# Side-chain swaps in an antibody against a TACK-group transcriptional regulator

The target, a transcriptional regulator or one domain of it: MLTPYEVIVKSALPAIRGLLVRELYTKYGFKQIEIAESLHITQAAVSYYLTYSRGKYIDMLMKHDDILEMIYKLAEDVNNRRLELTELMIRINNIIVVMMKKKYLCDLHKILEPNIDVNNCNLCPEISSHLQT

The starting antibody Fv: VH: EVQLVESGGGLVQPGGSLRLSCAASGFTIRNYIMTWVRQAPGKGLEWIGYIRTRDGDAYYASWAKSRSTISRDTSKNTVYLQMGSLRAEDMAVYYCARGMGYGSDPMDAWGQGTTVTVSS VL: AIRMTQSPSSFSASTGDRVTITCQASESVDIRLSWYQQKPGKAPKLLIYYASTLQSGVPSRFSGSGSGTDFTLTISSLQPEDFATYYCAQGPTRGRPTIVFGGGTKVEIK

The two are predicted to dock like this:
């Protein structure tokens, strides 16, 4: 039984990073080293996210326009100014909190644990009910 | 399943115009870059332009910019190509293609194309 | 504008041959290069993106290499279904929001 946080770490978080890295690389034309510096990650991690093979998690994120807007706004802000690590972490956390409040994690959870009943589950909204973004 | 279906090809006269449609299914075009590519008989692939469907920004090959417009209608999940001042060299199969995620450069899904013939 | 030079333009090969196709950019594109396969009367199909990453469902006999200006597509053991035309394509960069195809390489049966 995976907790919502284990689902996030195994699926949502890599997918968010993958989309962010790809947006910087493709739309904004960043060199891989520039992405590494801007996102406070290694160049090896940038290479990994550029070719992230878990496209099904990315495909699930691509269904949620509000999440994509947050990711793409974050990429735009990275292109326009330097973000400190703390601000970057807060921005990514806010995306995750929105996903929890809106039950966007359920499809990802089902991929990771096929036998879980997500249709009657209210766990992510309840866990996140006191969180502000 | 992802599908792209081009339509609106056919016979046009020199100096005329074309308006092609690319209807998408199995995904929402708003979250992808959509590209038009053409191929003249016996020739290679030639990029025309692409549109960032989220904001509507379009980018064109230098030869196409003055006479081409790429647009989208997200409510119909469709992109369009309009091109005027047609010439014999515009005779081609016209493909639409989807870029991977929000990036444009790997085109991971293609339609079967629609043929435009320019009469003399 | 960037130019993409593909070599050779055509050649004949036999089933089982190791096939190498090259693509050269007039300036560095980093790894912003893709390879496509096209059979007569069909739409192109993506094989490789970001120079060396295999698209899902593409057989492992296909591989790509290179970065910067010089890129190679390799088919380790040519199969009957691999007789086709192959294109490289460069994707957009900062300040150059364009896509450029190579001229194509036709692989014909010997």
């Amino acid at each position: 039984m995976l907790t919502p946080y284990e689902v996030i770490v195994k699926s949502a978080l890599p997918a968010i990073r993958g989309l962010l890295v790809r947006e910087l690389y493709t739309k904004y034309g960043f060199k891989q080293i520039e992405i590494a510096e801007s996102l406070h990650i290694t160049q090896a991690a940038v290479s990994y996210y550029l070719t992230y093979s878990r496209g099904k998690y990315i495909d699930m994120l691509m269904k949620h326009d509000d999440i994509l807007e947050m990711i793409y706004k974050l990429a735009e802000d990275v292109n326009n100014r330097r973000l400190e690590l703390t601000e970057l972490m807060i921005r990514i956390n806010n995306i995750i909190v929105v996903m929890m409040k809106k039950k966007y994690l359920c499809d990802l959870h089902k991929i990771l644990e096929p036998n879980i009943d997500v249709n009657n589950c209210n766990l992510c909204p309840e866990i996140s009910s006191h969180l502000q973004t | 399943e992802v599908q792209l279906v081009e339509s609106g090809g056919g016979l046009v006269q020199p100096g005329g115009s074309l308006r092609l449609s690319c209807a998408a299914s199995g995904f929402t075009i708003r979250n992808y870059i959509m590209t038009w590519v053409r191929q003249a008989p016996g020739k290679g692939l030639e990029w025309i332009g692409y549109i960032r469907t989220r904001d509507g920004d379009a980018y064109y090959a230098s030869w196409a910019k003055s006479r081409s417009t790429i647009s989208r209608d997200t409510s119909k999940n469709t992109v369009y190509l309009q091109m005027g001042s047609l010439r014999a060299e515009d005779m081609a199969v016209y493909y639409c293609a989807r870029g991977m995620g929000y990036g444009s450069d790997p085109m991971d899904a293609w339609g079967q194309g629609t043929t435009v013939t320019v009469s003399s | 504008a960037i130019r993409m030079t593909q070599s050779p333009s055509s050649f004949s090969a036999s089933t089982g041959d190791r096939v190498t196709i090259t693509c050269q950019a007039s300036e560095s594109v980093d790894i912003r290069l893709s390879w496509y396969q096209q059979k007569p009367g069909k739409a192109p199909k993506l094989l490789i993106y970001y120079a060396s990453t295999l698209q899902s469902g593409v057989p492992s006999r296909f591989s790509g290499s290179g970065s910067g200006t010089d890129f190679t597509l390799t088919i380790s053991s040519l199969q009957p279904e691999d007789f086709a035309t192959y294109y490289c394509a460069q994707g957009p960069t900062r300040g150059r929001p364009t896509i450029v195809f190579g001229g194509g390489t036709k692989v014909e049966i010997k």

The site is largely helical, mixing charged target residues such as Glu23, Lys27 and Glu69 with aromatics such as Tyr25 and Tyr72. Antibody residues are marked HC (heavy chain) or LC (light chain) and numbered sequentially along each chain. All structures and binding effects here come from computation, not experiment.

Each design is compared with the parent sequence, the best so far. The starting antibody cannot be placed confidently on the target.

## HC Tyr32 to Ile

With no reliable contacts to go on, what does isoleucine do in CDR-H1?

Prediction: The design ranks about the same and is not kept. Its placement remains uncertain.

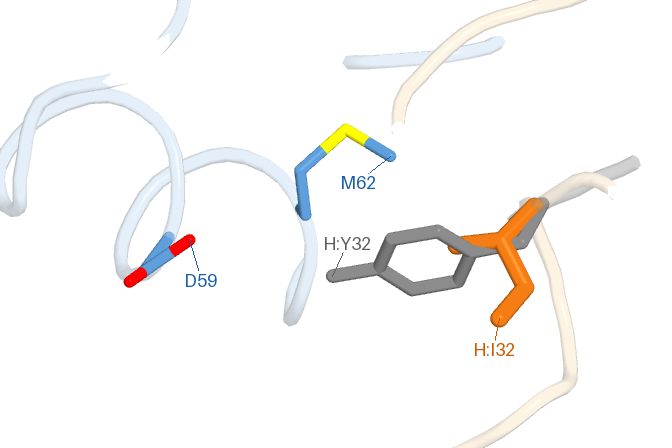
HC Tyr32 (gray) to Ile (orange), with target Asp59 and Met62 (blue). These views use one predicted model apiece and draw its polar contacts as dashes; the text follows the consensus of the predictions, so the two can differ.

## LC Asp30 to Leu

What if this CDR-L1 acid, its partners unknown, becomes hydrophobic?

Prediction: The design ranks worse. No dependable pose emerges to explain why.

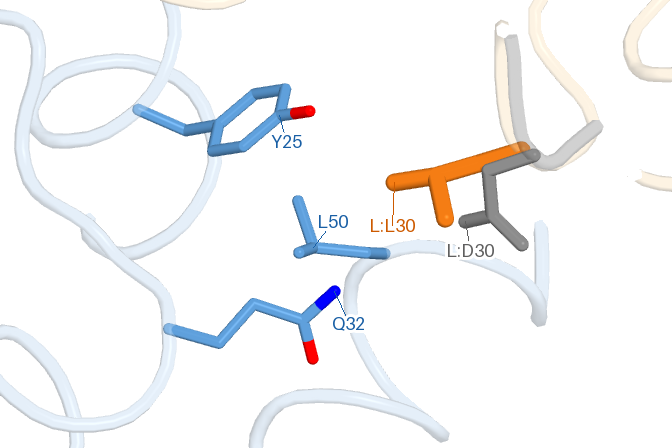
LC Asp30 to Leu, the parent overlaid on the new pose, with target Tyr25, Gln32 and Leu50.

## LC Val29 to Tyr

How does a larger, aromatic residue fare next door, where contacts are equally unclear?

Prediction: Predicted binding is weaker. The pose is still unresolved, leaving the cause open.

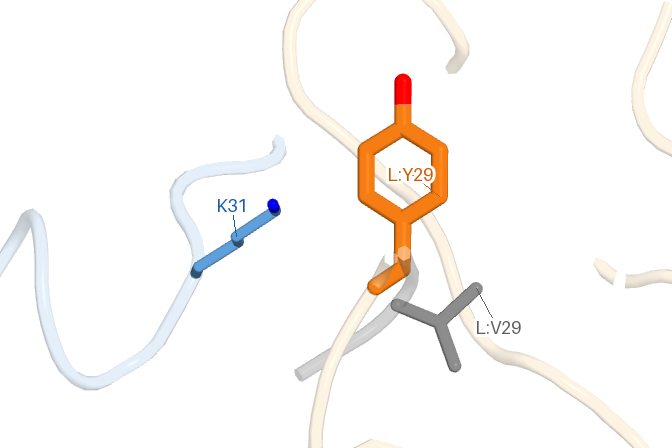
LC Val29 to Tyr, the parent overlaid on the new pose, with target Lys31.

## HC Asp55 to Glu

This CDR-H2 aspartate has no established partner. Does one extra methylene matter?

Prediction: The swap is expected to enhance affinity and is kept. The antibody now has a confident pose, with HC Glu55 forming a salt bridge to target Lys27. Longer reach probably permits the pairing.

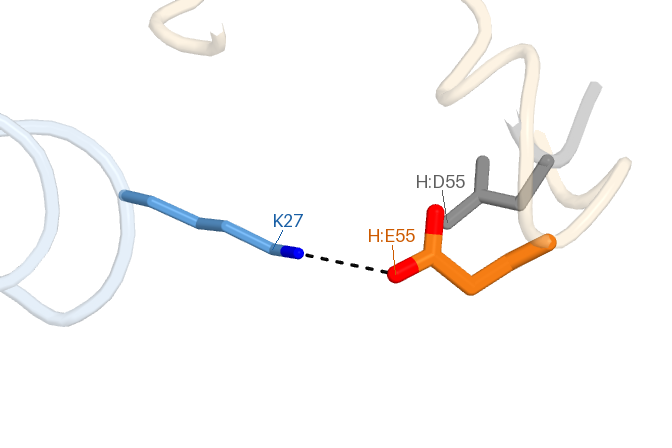
HC Asp55 to Glu, with target Lys27.

## LC Arg32 to Leu

This CDR-L1 arginine lies against target Tyr25 and hydrogen-bonds to the backbone of Tyr25, Gly29 and Phe30. What does leucine do here?

Prediction: The design is inferior by the score. The pose becomes uncertain, plausibly because leucine's side chain cannot donate those hydrogen bonds.

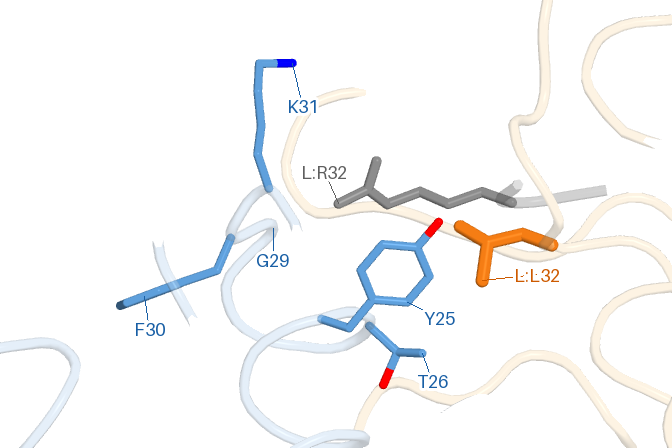
LC Arg32 to Leu, with target Tyr25, Gly29 and Phe30.

## LC Tyr49 to Gln

This framework tyrosine only grazes target Arg22, Leu50 and Ser53. How does glutamine compare?

Prediction: The ranking is essentially unchanged, and the parent sequence stays. Glutamine finds no lasting partner. HC Asn31 gains a backbone bond to target Met62, while LC contacts with target Thr26, Gly29 and Thr51 lapse, perhaps offsetting it.

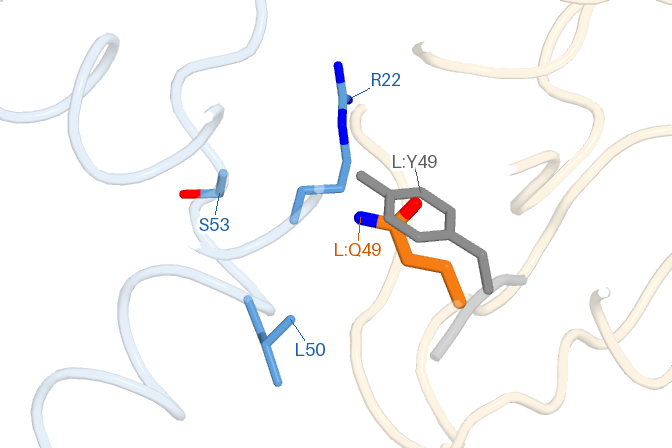
LC Tyr49 to Gln, with target Arg22, Leu50 and Ser53.

## HC Asn31 to Arg

In CDR-H1, this asparagine hydrogen-bonds to target Asp65, touches Leu68 and bonds through its backbone to Tyr72. What follows from a positive charge here?

Prediction: Modelled binding is weaker. Arginine forms a salt bridge with target Asp65, bonds to the Met62 backbone and touches Lys63 and Leu68, but the Tyr72 bond disappears. Compact asparagine may simply fit better.

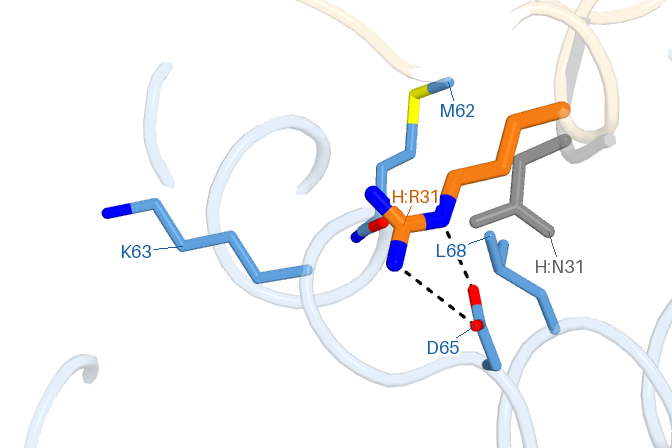
HC Asn31 to Arg, with target Met62, Lys63, Asp65 and Leu68.

## LC Arg32 to Phe

Can an aromatic ring replace the arginine that meets target Tyr25 and the nearby backbone?

Prediction: This design ranks worse. As with leucine, the pose is no longer reliable, suggesting that hydrophobic bulk cannot substitute for hydrogen-bond donors.

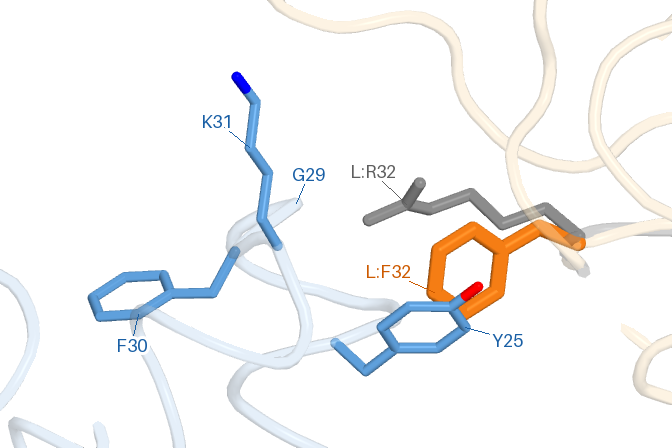
LC Arg32 to Phe, overlaid on the parent's pose, with target Tyr25, Gly29 and Phe30.

## HC Tyr102 to Ser

This CDR-H3 ring rests against target Glu23, Lys27 and Tyr72. What happens when it shrinks to serine?

Prediction: Predicted binding is stronger, and the swap carries forward. Serine still touches target Tyr72 and hydrogen-bonds to Glu23 through both backbone and side chain. Its small size probably lets the loop approach the carboxylate.

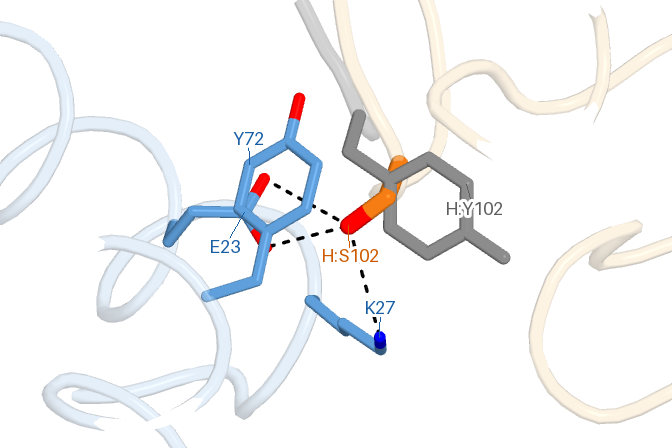
HC Tyr102 to Ser, with target Glu23, Lys27 and Tyr72.

## HC Met100 to Leu

The backbone of this CDR-H3 methionine hydrogen-bonds to target Arg22. Does a branched side chain change anything?

Prediction: The swap is expected to reduce affinity. Leucine and LC Tyr50 touch target Arg22, but the hydrogen bond is gone and HC Arg54 leaves target Tyr72. Branching may shift the loop.

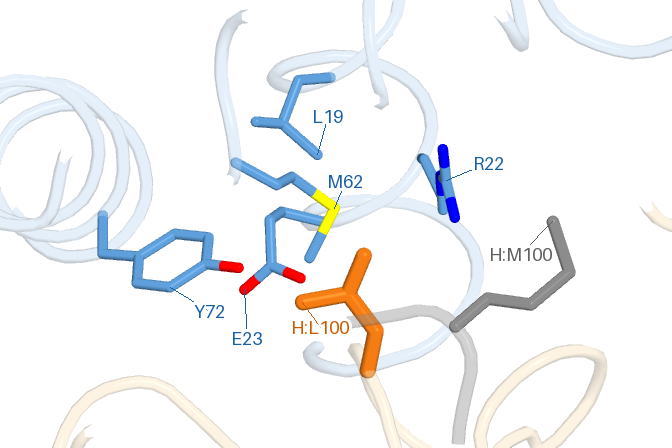
HC Met100 to Leu, with target Arg22, Glu23 and Tyr72.

## HC Ser102 to Arg

Serine bonds to target Glu23 and touches Tyr72. How does arginine fare beside that acid?

Prediction: The design ranks far worse and can no longer be placed with confidence. Since serine also outranks tyrosine, space seems to matter more here than complementary charge.

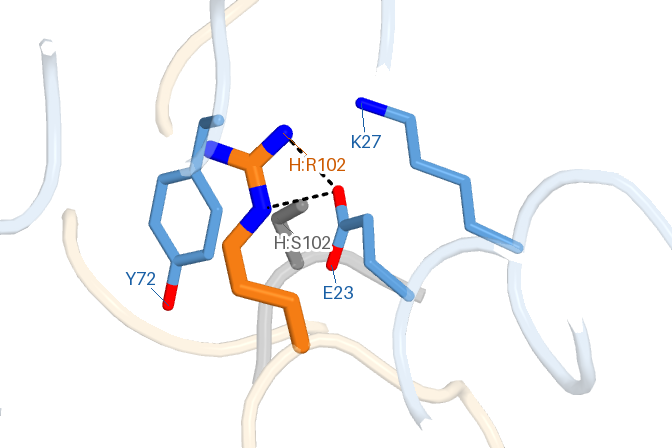
HC Ser102 to Arg, with target Glu23, Lys27 and Tyr72.

## LC Tyr50 to Asp

This CDR-L2 tyrosine sits against target Thr26 and Leu50. What does a short acid bring?

Prediction: Computed binding is much weaker. Aspartate forms a salt bridge with target Arg22, which LC Tyr49 now also leans on, but these apparently cannot repay the lost aromatic packing.

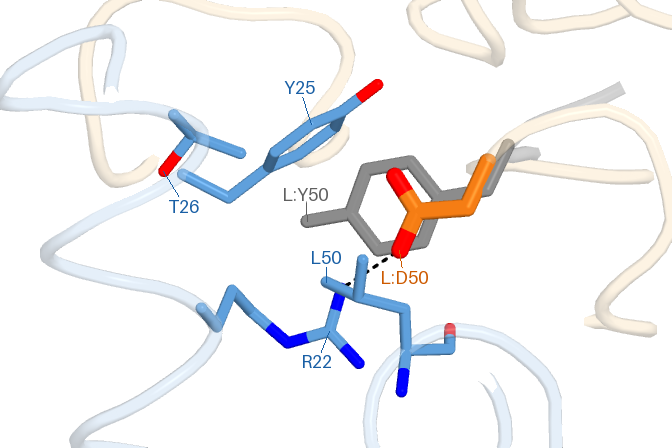
LC Tyr50 to Asp, with target Arg22, Thr26 and Leu50.

## HC Glu55 to Asp

Glutamate pairs with target Lys27. With HC Ser102 in place, what does restoring aspartate do?

Prediction: The design is far inferior by the score. Aspartate holds no steady contact, and HC Arg54 is no longer near target Lys27. Reach again looks decisive, since the charge is identical.

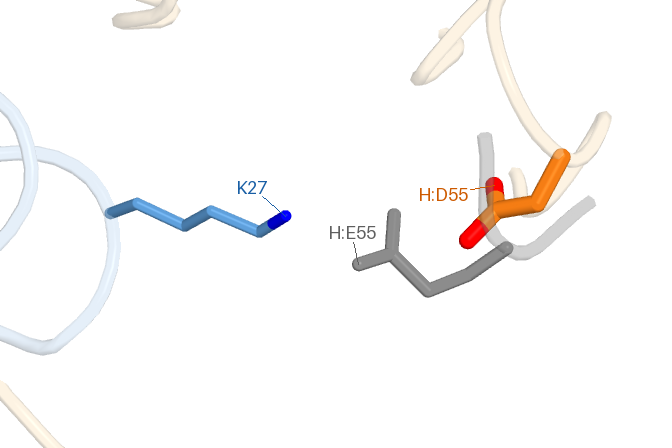
HC Glu55 to Asp, with target Lys27.

## HC Ile33 to Ala

This CDR-H1 isoleucine has no persistent target contact. Does trimming it matter?

Prediction: The design ranks better and becomes the parent sequence. Alanine has no steady partner either, but HC Ser102 now touches target Lys27. The effect is probably indirect, perhaps giving neighboring loops room to settle.

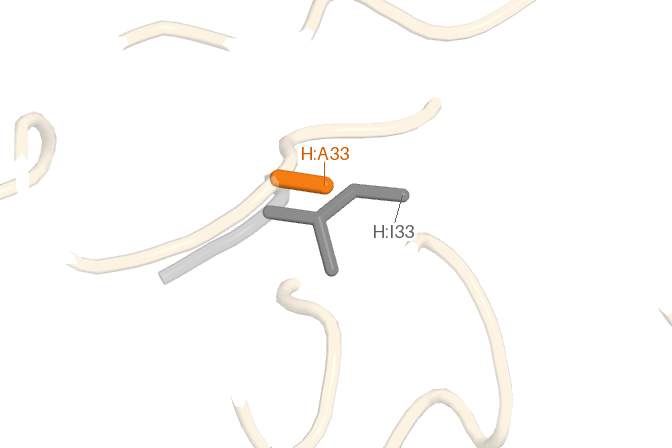
HC Ile33 to Ala, with no target residue near enough to draw.

## HC Arg30 to Lys

Can lysine stand in for this CDR-H1 arginine, which forms a salt bridge with target Glu69?

Prediction: Expected affinity falls. Lysine keeps the bridge, but HC Arg54 loses its own to Glu69, suggesting a disturbed charge network.

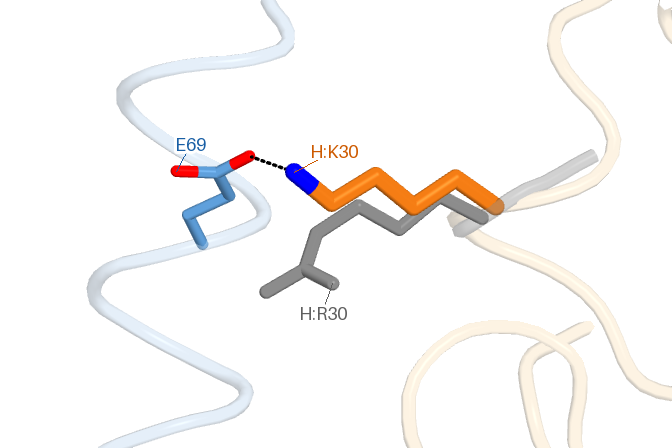
HC Arg30 to Lys, with target Glu69.

## LC Arg94 to Lys

This CDR-L3 arginine bonds to the backbone of target Tyr28 and touches Gly29 and Phe30. How does lysine do here?

Prediction: The two rank about level, so arginine stays. Lysine retains the packing without the hydrogen bond, which may therefore contribute little.

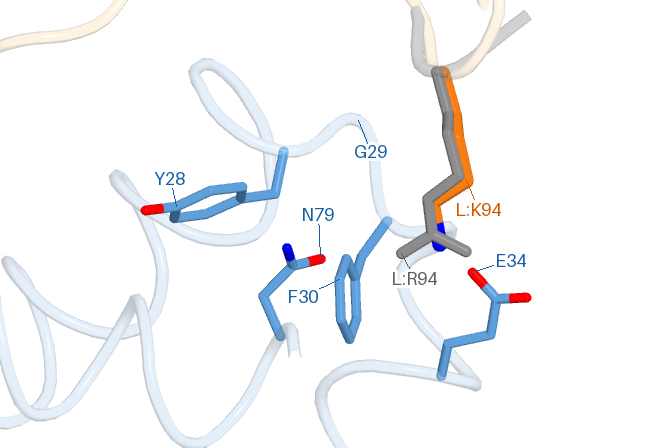
LC Arg94 to Lys, with target Tyr28, Gly29 and Phe30.

## What the target wants

The best design combines HC Asp55 to Glu, HC Tyr102 to Ser and HC Ile33 to Ala, and ranks far better than the start.

Its sequence: VH: EVQLVESGGGLVQPGGSLRLSCAASGFTIRNYAMTWVRQAPGKGLEWIGYIRTREGDAYYASWAKSRSTISRDTSKNTVYLQMGSLRAEDMAVYYCARGMGSGSDPMDAWGQGTTVTVSS VL: AIRMTQSPSSFSASTGDRVTITCQASESVDIRLSWYQQKPGKAPKLLIYYASTLQSGVPSRFSGSGSGTDFTLTISSLQPEDFATYYCAQGPTRGRPTIVFGGGTKVEIK

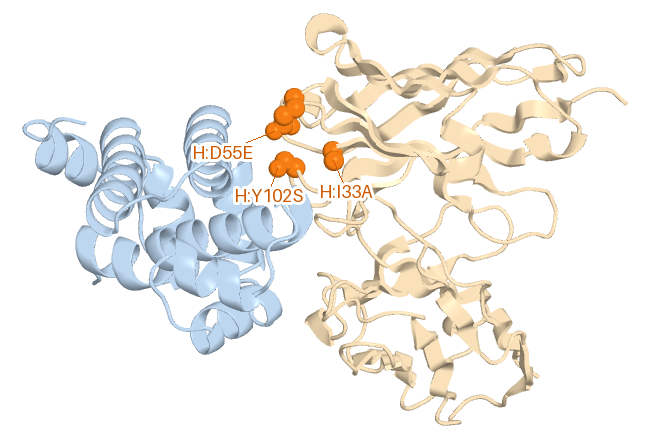
The final complex, with the target pale blue, the antibody pale orange and the changed side chains as orange spheres.

On the heavy chain, the predictions favor an acid at HC 55 long enough to reach target Lys27, a small hydrogen-bonding residue at HC 102 facing Glu23, and alanine over isoleucine at HC 33. They also favor keeping HC Arg30 at target Glu69, HC Asn31 at Asp65 and Tyr72, and HC Met100 at Arg22.

On the light chain, they favor the hydrogen-bond donors of LC Arg32 against the target backbone at Tyr25, Gly29 and Phe30, and the ring of LC Tyr50 against target Tyr25 and Leu50. LC 49 tolerates glutamine, and LC 94 lysine.

They disfavor bulk at HC 102, hydrophobic replacements at LC 32, and giving up an existing fit for a new salt bridge at HC 31 or LC 50.